# Side-chain replacements in a minibinder for a Neisseriaceae protein

The target, a cytoplasmic protein from Neisseriaceae or possibly one domain of it: MPNRFQVASSSGNKMTNLSTDEALGAAAIAAHQFSFKNKAYLLPPQRCGCFSCLAIFRSTELEEGDFVPEDDGQFTACCPYCGIDSVIGENCGYAITPELLAAMQDYWF

The starting 69-residue binder: QQEMIEFFREYIEWLKKRGDEQGLKQALRMYEAVVEQARTGGPPSAQQQKINPRFPRMMRRIRPRIAAQ

The two are predicted to dock like this:
Amino acid sequence: MPNRFQVASSSGNKMTNLSTDEALGAAAIAAHQFSFKNKAYLLPPQRCGCFSCLAIFRSTELEEGDFVPEDDGQFTACCPYCGIDSVIGENCGYAITPELLAAMQDYWF
Amino acid sequence: QQEMIEFFREYIEWLKKRGDEQGLKQALRMYEAVVEQARTGGPPSAQQQKINPRFPRMMRRIRPRIAAQ
């Protein structure tokens, strides 16, 4: 159960049931679903991040050529910098921070 | 595995031309895992297990962008 009780509690900064590292790990797993078939939700201007190359950028940097079709006609964003289909935007409900992106990079790559 | 090696060589050259240092670092890490598995023939490493199912999508999505450069 690596995401629940594995570490010494740091009660000062971790007054919640989860440590900062456990919450970050859970978010890294859960946020991945928003990196697929995501063109429609990325259309509104928002902060985005790539969890392959760790770039943080505005969704307005995405151009038509950065979206690739999926088998059902939906589209997935590719990072405008490294080209990997590993883009998430803040409207998914997760803050786009260097820490989240690094945790996602570590888990998924 | 030879197809993956060829793809990563193309991708790494593309990233070098773009000057994307973090993208290049990540791509080299993935490439090293692919080459090491091909050389040893052993079970895939943890990283190789993450790359294998992603590879067909990476190739489909990145190769057209390389060609457009």
């Amino acid at each position: 159960m690596p995401n629940r009780f594995q570490v010494a509690s740091s009660s000062g900064n971790k007054m919640t049931n989860l440590s900062t590292d456990e919450a970050l790990g859970a978010a890294a797993i859960a946020a991945h679903q928003f990196s697929f078939k995501n063109k429609a939700y990325l259309l509104p201007p928002q902060r985005c991040g790539c969890f392959s190359c760790l770039a943080i950028f505005r969704s307005t940097e995405l151009e038509e050529g950065d979206f690739v079709p999926e088998d059902d006609g939906q589209f997935t964003a590719c990072c405008p910098y490294c080209g990997i289909d590993s883009v998430i935007g803040e409207n998914c409900g997760y803050a786009i921070t260097p820490e989240l992106l690094a945790a996602m990079q570590d888990y998924w790559f | 595995q030879q197809e993956m090696i060829e793809f990563f060589r193309e991708y790494i050259e593309w990233l070098k031309k773009r000057g994307d240092e973090q993208g290049l670092k990540q791509a080299l890490r993935m490439y090293e895992a692919v080459v090491e598995q091909a050389r040893t023939g052993g079970p895939p490493s943890a990283q190789q297990q993450k790359i294998n199912p992603r590879f067909p999508r990476m190739m489909r999505r990145i190769r057209p962008r390389i060609a457009a450069q």

The site included the target's cysteine-rich loop from Cys78 to Asp85, an acidic stretch from Asp66 to Glu70, and the end of the chain from Gln105 to Phe109. All structures and outcomes here were computed, and none was measured experimentally. Each candidate was made from, and compared with, the best design so far: the incumbent.

1. Arg61 to Tyr in the binder was expected to lower affinity sharply. On helix 3, the arginine had rested against the target's Val68 and Cys78 and formed a salt bridge with Glu70. The candidate had no reliable pose, perhaps because a rigid ring fitted poorly where a flexible chain had lain.

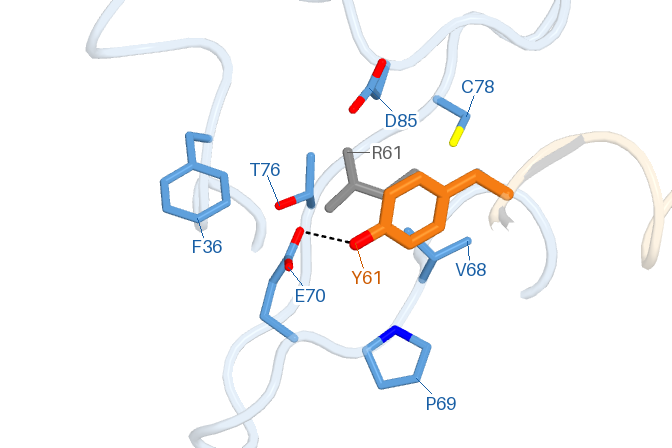
Arg61 to Tyr near the target's Val68, Glu70 and Cys78, with the old side chain gray, the new one orange and target residues blue. In every panel, a dashed line is a polar contact in that particular model; some don't hold up in repeat predictions, and the text doesn't count them.

2. Relative to the incumbent, Arg65 to Ile seemed to disfavor the modelled complex. This helix 3 arginine had paired with the target's Asp66, which a hydrocarbon side chain cannot do, and the binder's placement became uncertain.

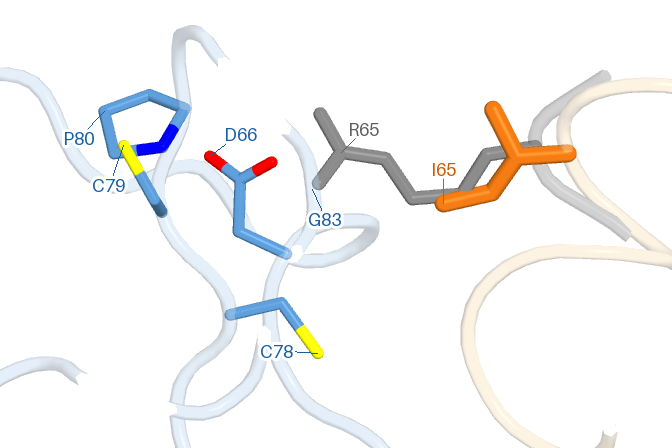
Arg65 to Ile, overlaid on the earlier pose near the target's Asp66.

3. Arg57 to Gln was predicted to reduce affinity. From helix 3, the arginine had touched the target's Phe36 and made a salt bridge with Asp85. Glutamine is shorter and neutral, which may explain why no dependable pose emerged.

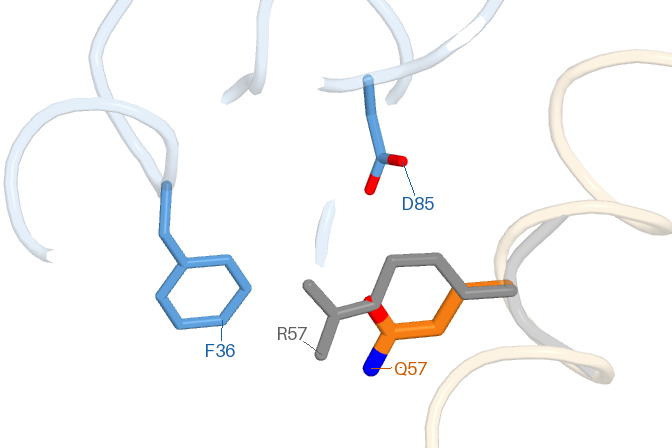
Arg57 to Gln, overlaid on the earlier pose beside the target's Phe36 and Asp85.

4. Arg29 to Glu, on helix 2, was expected to lower affinity. Arginine had hydrogen-bonded to the backbone of the target's Phe109. Glutamate cannot donate that bond and might be repelled by the chain's terminal carboxylate. The complex could not be modelled with confidence.

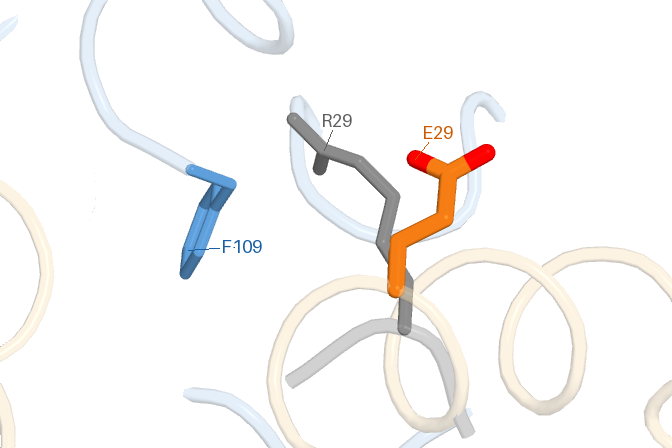
Arg29 to Glu beside the target's Phe109.

5. Lys50 to Tyr appeared to work against binding in the model. The helix 3 lysine had lain against the target's Tyr107 and Trp108, hydrogen-bonding to the Tyr107 backbone. Tyrosine left the pose unresolved, suggesting that a slender, charged donor suited this spot better.

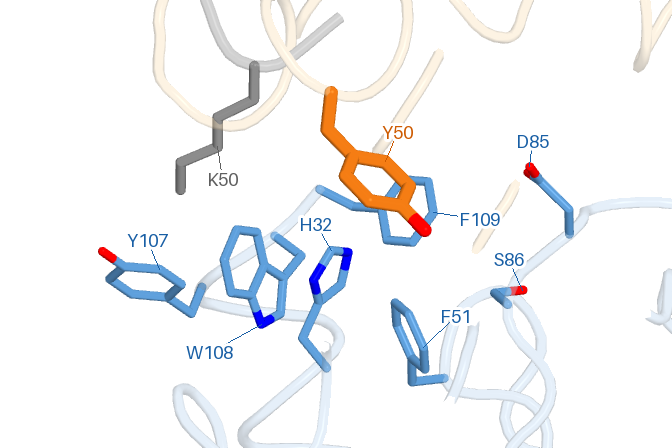
Lys50 to Tyr near the target's Tyr107, Trp108 and Phe109.

6. Gln22 to Pro was predicted to enhance affinity, and became part of the incumbent. Both side chains leaned on the target's Cys53, so the contacts offered no explanation. Proline may have steadied the beginning of helix 2.

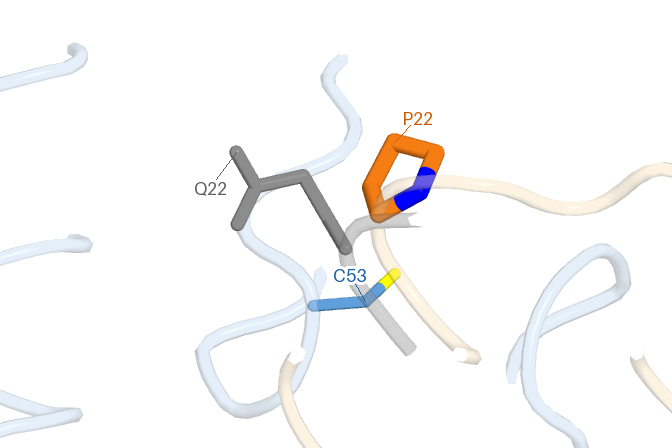
Gln22 to Pro beside the target's Cys53.

7. Gly23 to Ala was expected to leave affinity about the same. On helix 2, glycine had only grazed the target's Cys53 and Cys82, whereas alanine settled against Cys82. The binder's Arg65 also gained contacts with the target's Gly65 backbone and Asp66, but the incumbent stayed.

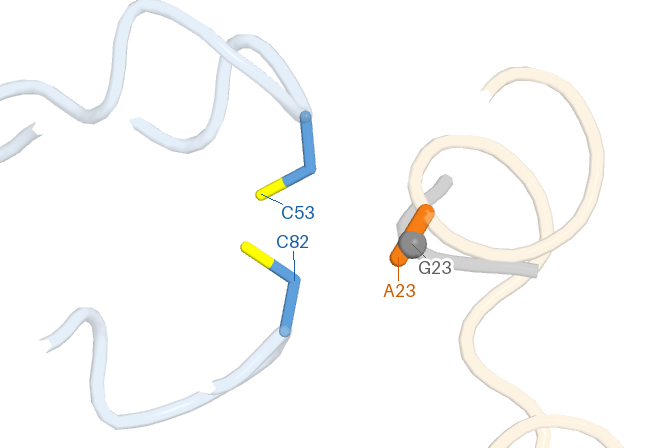
Gly23 to Ala near the target's Cys53 and Cys82.

8. Relative to the incumbent, Pro53 to Ala seemed to strongly disfavor the modelled complex, leaving no trustworthy pose. The proline had made no lasting contact with the target. Sitting within helix 3, it may have set a bend that positioned the neighboring basic side chains.

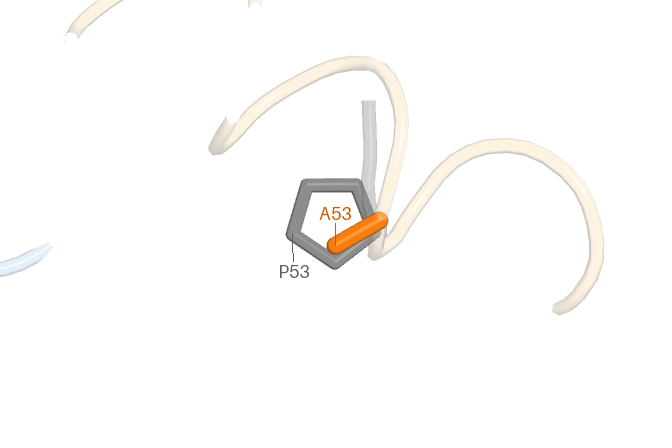
Pro53 to Ala in the binder, overlaid on the earlier pose.

9. Leu15 to Thr together with Arg65 to Tyr was predicted to reduce affinity greatly. Leu15, on helix 1, had covered the target's Cys82, and Arg65 had paired with Asp66. The binder lost both hydrophobic bulk and charge and found no convincing pose, but neither replacement could be singled out.

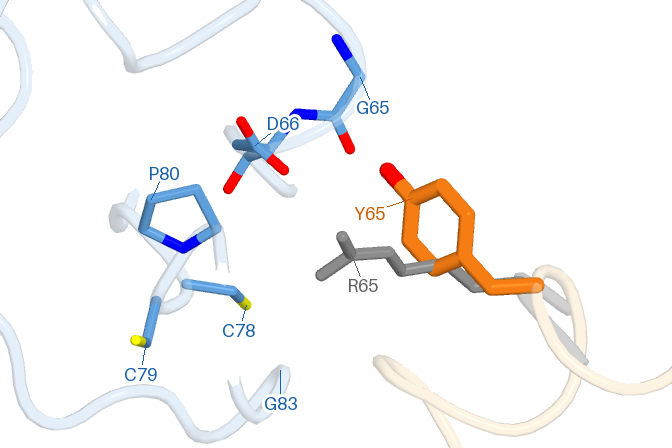
Arg65 to Tyr, overlaid on the earlier pose near the target's Gly65 and Asp66.

10. Asp20 to Glu together with Gly23 to Ala was expected to raise affinity, and both were carried forward. In the loop after helix 1, Glu20 kept aspartate's contact with the target's Tyr81 but lost its hydrogen bond to the Cys82 backbone. Ala23 again met Cys82. Since alanine alone had been neutral, the gain probably came from glutamate or the combination.

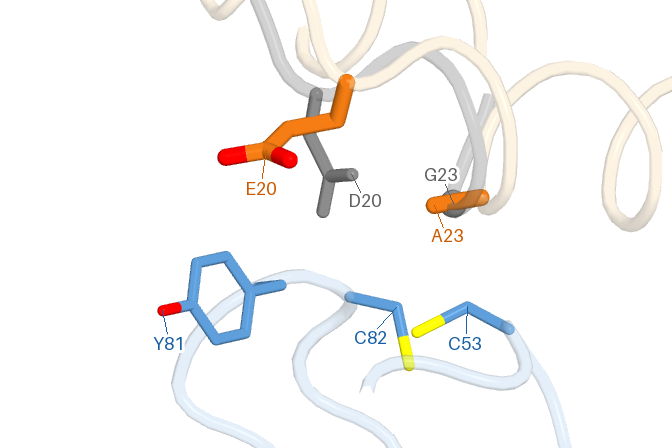
Asp20 to Glu and Gly23 to Ala near the target's Cys53, Tyr81 and Cys82.

11. Gln26 to Asp appeared to hinder complex formation severely in the model. In the incumbent, this helix 2 glutamine had touched and hydrogen-bonded to the target's Gln105. Aspartate gave no reliable pose, possibly because it was shorter and brought negative charge near the target's chain end.

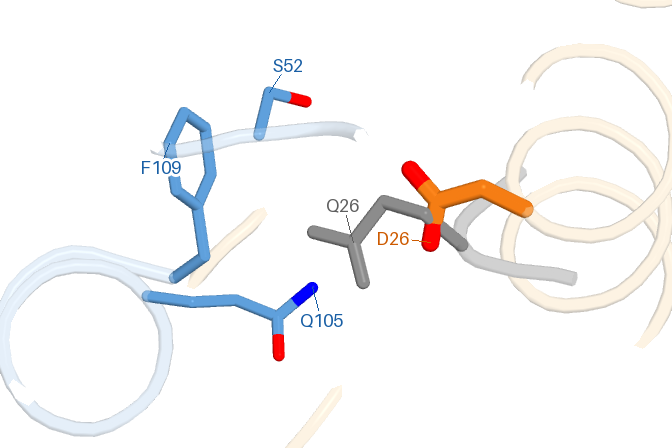
Gln26 to Asp near the target's Ser52, Gln105 and Phe109.

12. Ala46 to Pro was predicted to enhance affinity and was kept. Neither residue consistently touched the target, though proline may have stabilized the start of helix 3. Farther along, the binder's Arg61 gained salt bridges to the target's Glu70 and Asp85, while Arg57 lost its Glu70 bridge and its packing against Asp85.

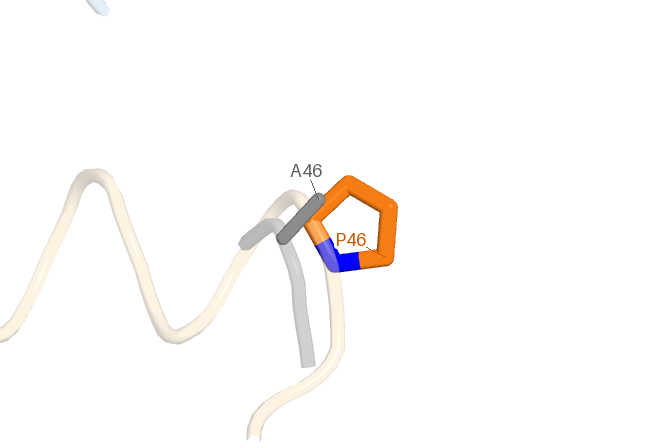
Ala46 to Pro in the binder.

13. Arg61 to Asn was expected to raise affinity, giving a new incumbent. Asparagine kept the contacts with the target's Val68 and Cys78 but gave up the salt bridges to Glu70 and Asp85, and the binder's Arg57 regained Glu70. Given the earlier tyrosine result, a compact side chain seemed to matter more here than charge.

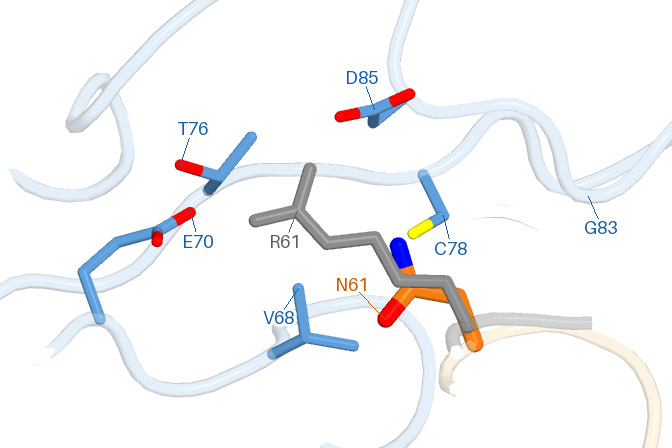
Arg61 to Asn near the target's Val68, Glu70, Cys78 and Asp85.

14. Relative to the incumbent, Gln26 to Lys seemed to disfavor the modelled complex. Glutamine by then only brushed the target's Ser52, Gln105 and Phe109. Lysine lay against Phe109 and hydrogen-bonded to its backbone, while the binder's Arg29 lost its own bond there. The two positive side chains may have competed.

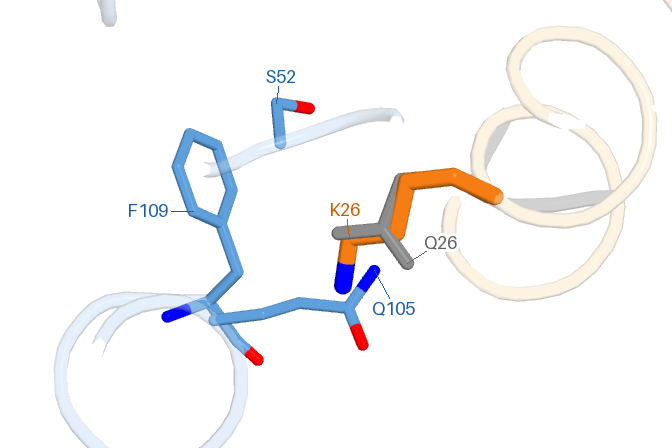
Gln26 to Lys near the target's Ser52, Gln105 and Phe109.

15. Arg54 to Tyr, on helix 3, was predicted to roughly preserve affinity and was not adopted. Tyrosine gave up the salt bridge with the target's Asp85, stayed against Phe109, and added Ile84 packing and a hydrogen bond to His32. The binder's Lys50 and Arg57 also gained packing on the target's Tyr107 and Asp85, respectively.

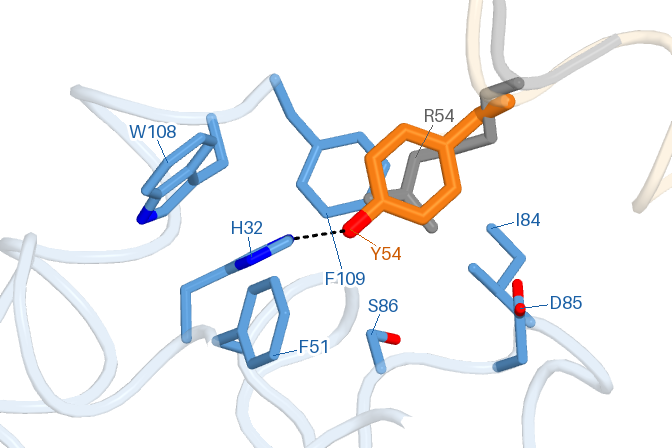
Arg54 to Tyr among the target's His32, Ile84, Asp85 and Phe109.

16. Arg60 to Lys was expected to leave affinity essentially intact, so the incumbent stood. On helix 3, arginine had skimmed the target's Pro69 and Glu70, and lysine skimmed only Pro69. With the charge conserved, little seemed to be at stake.

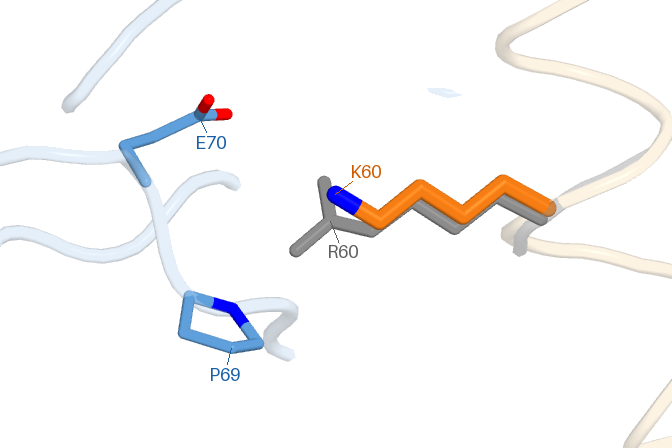
Arg60 to Lys near the target's Pro69 and Glu70.

17. Arg54 to Met seemed to make little difference to the modelled complex and was set aside. Methionine lost the bridge to the target's Asp85 but still rested on Phe109. That packing, shared by arginine and tyrosine, was probably this position's main job.

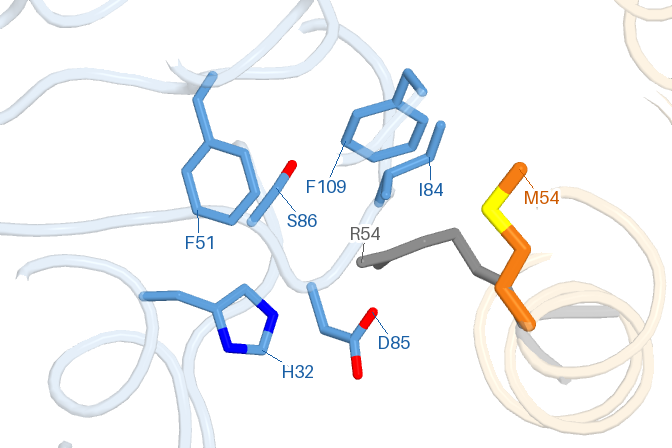
Arg54 to Met near the target's Asp85 and Phe109.

18. Arg29 to Lys was predicted to roughly preserve affinity, and the incumbent remained. Lysine lost the hydrogen bond to the target's Phe109 backbone and made no persistent contact. Set beside the glutamate result, this suggested that charge mattered more than that particular bond.

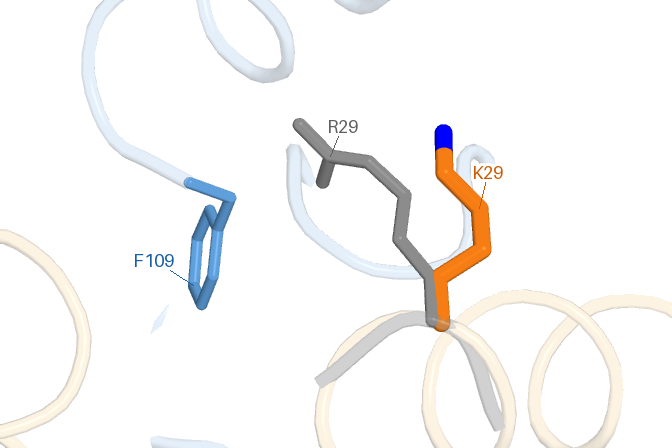
Arg29 to Lys beside the target's Phe109.

The best design was candidate 13, carrying Asp20 to Glu, Gln22 to Pro, Gly23 to Ala, Ala46 to Pro and Arg61 to Asn. It had a confidently modelled interface and was predicted to bind far better than the starting design.

Its sequence: QQEMIEFFREYIEWLKKRGEEPALKQALRMYEAVVEQARTGGPPSPQQQKINPRFPRMMRNIRPRIAAQ

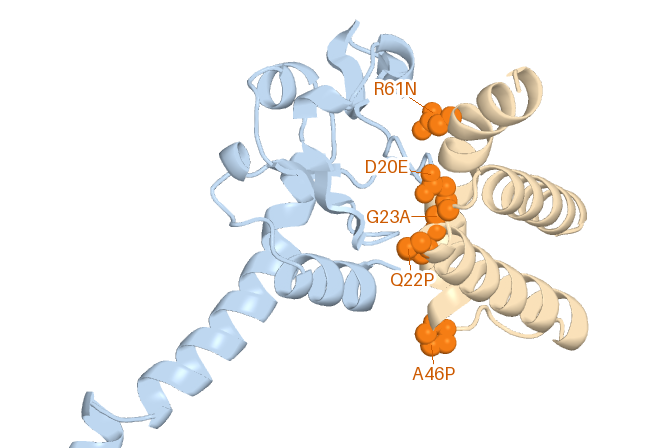
The final complex, with the target pale blue, the binder pale orange and side chains that differ from the start as orange spheres.

The predictions favored a binder that met the target's acidic groups and exposed backbone with positive side chains: Arg57 at Glu70 and Asp85, Arg65 at Asp66, Lys50 at the backbone of Asp106, Tyr107 and Phe109, and arginine or lysine at position 29. Position 54 accepted varied large side chains that covered the target's Phe109, while position 61 did best with compact asparagine against Val68 and Cys78.

Along the target's Pro80 to Ile84, the favored design used Tyr11 and Arg18 for backbone hydrogen bonds, and Glu20, Ala23, Met58 and Ile62 for packing. Prolines at binder positions 22, 46 and 53 were preferred, probably for shape. The predictions argued against an acid at 26 or 29, lysine at 26, tyrosine at 50 or 61, and removing the charge at 57 or 65.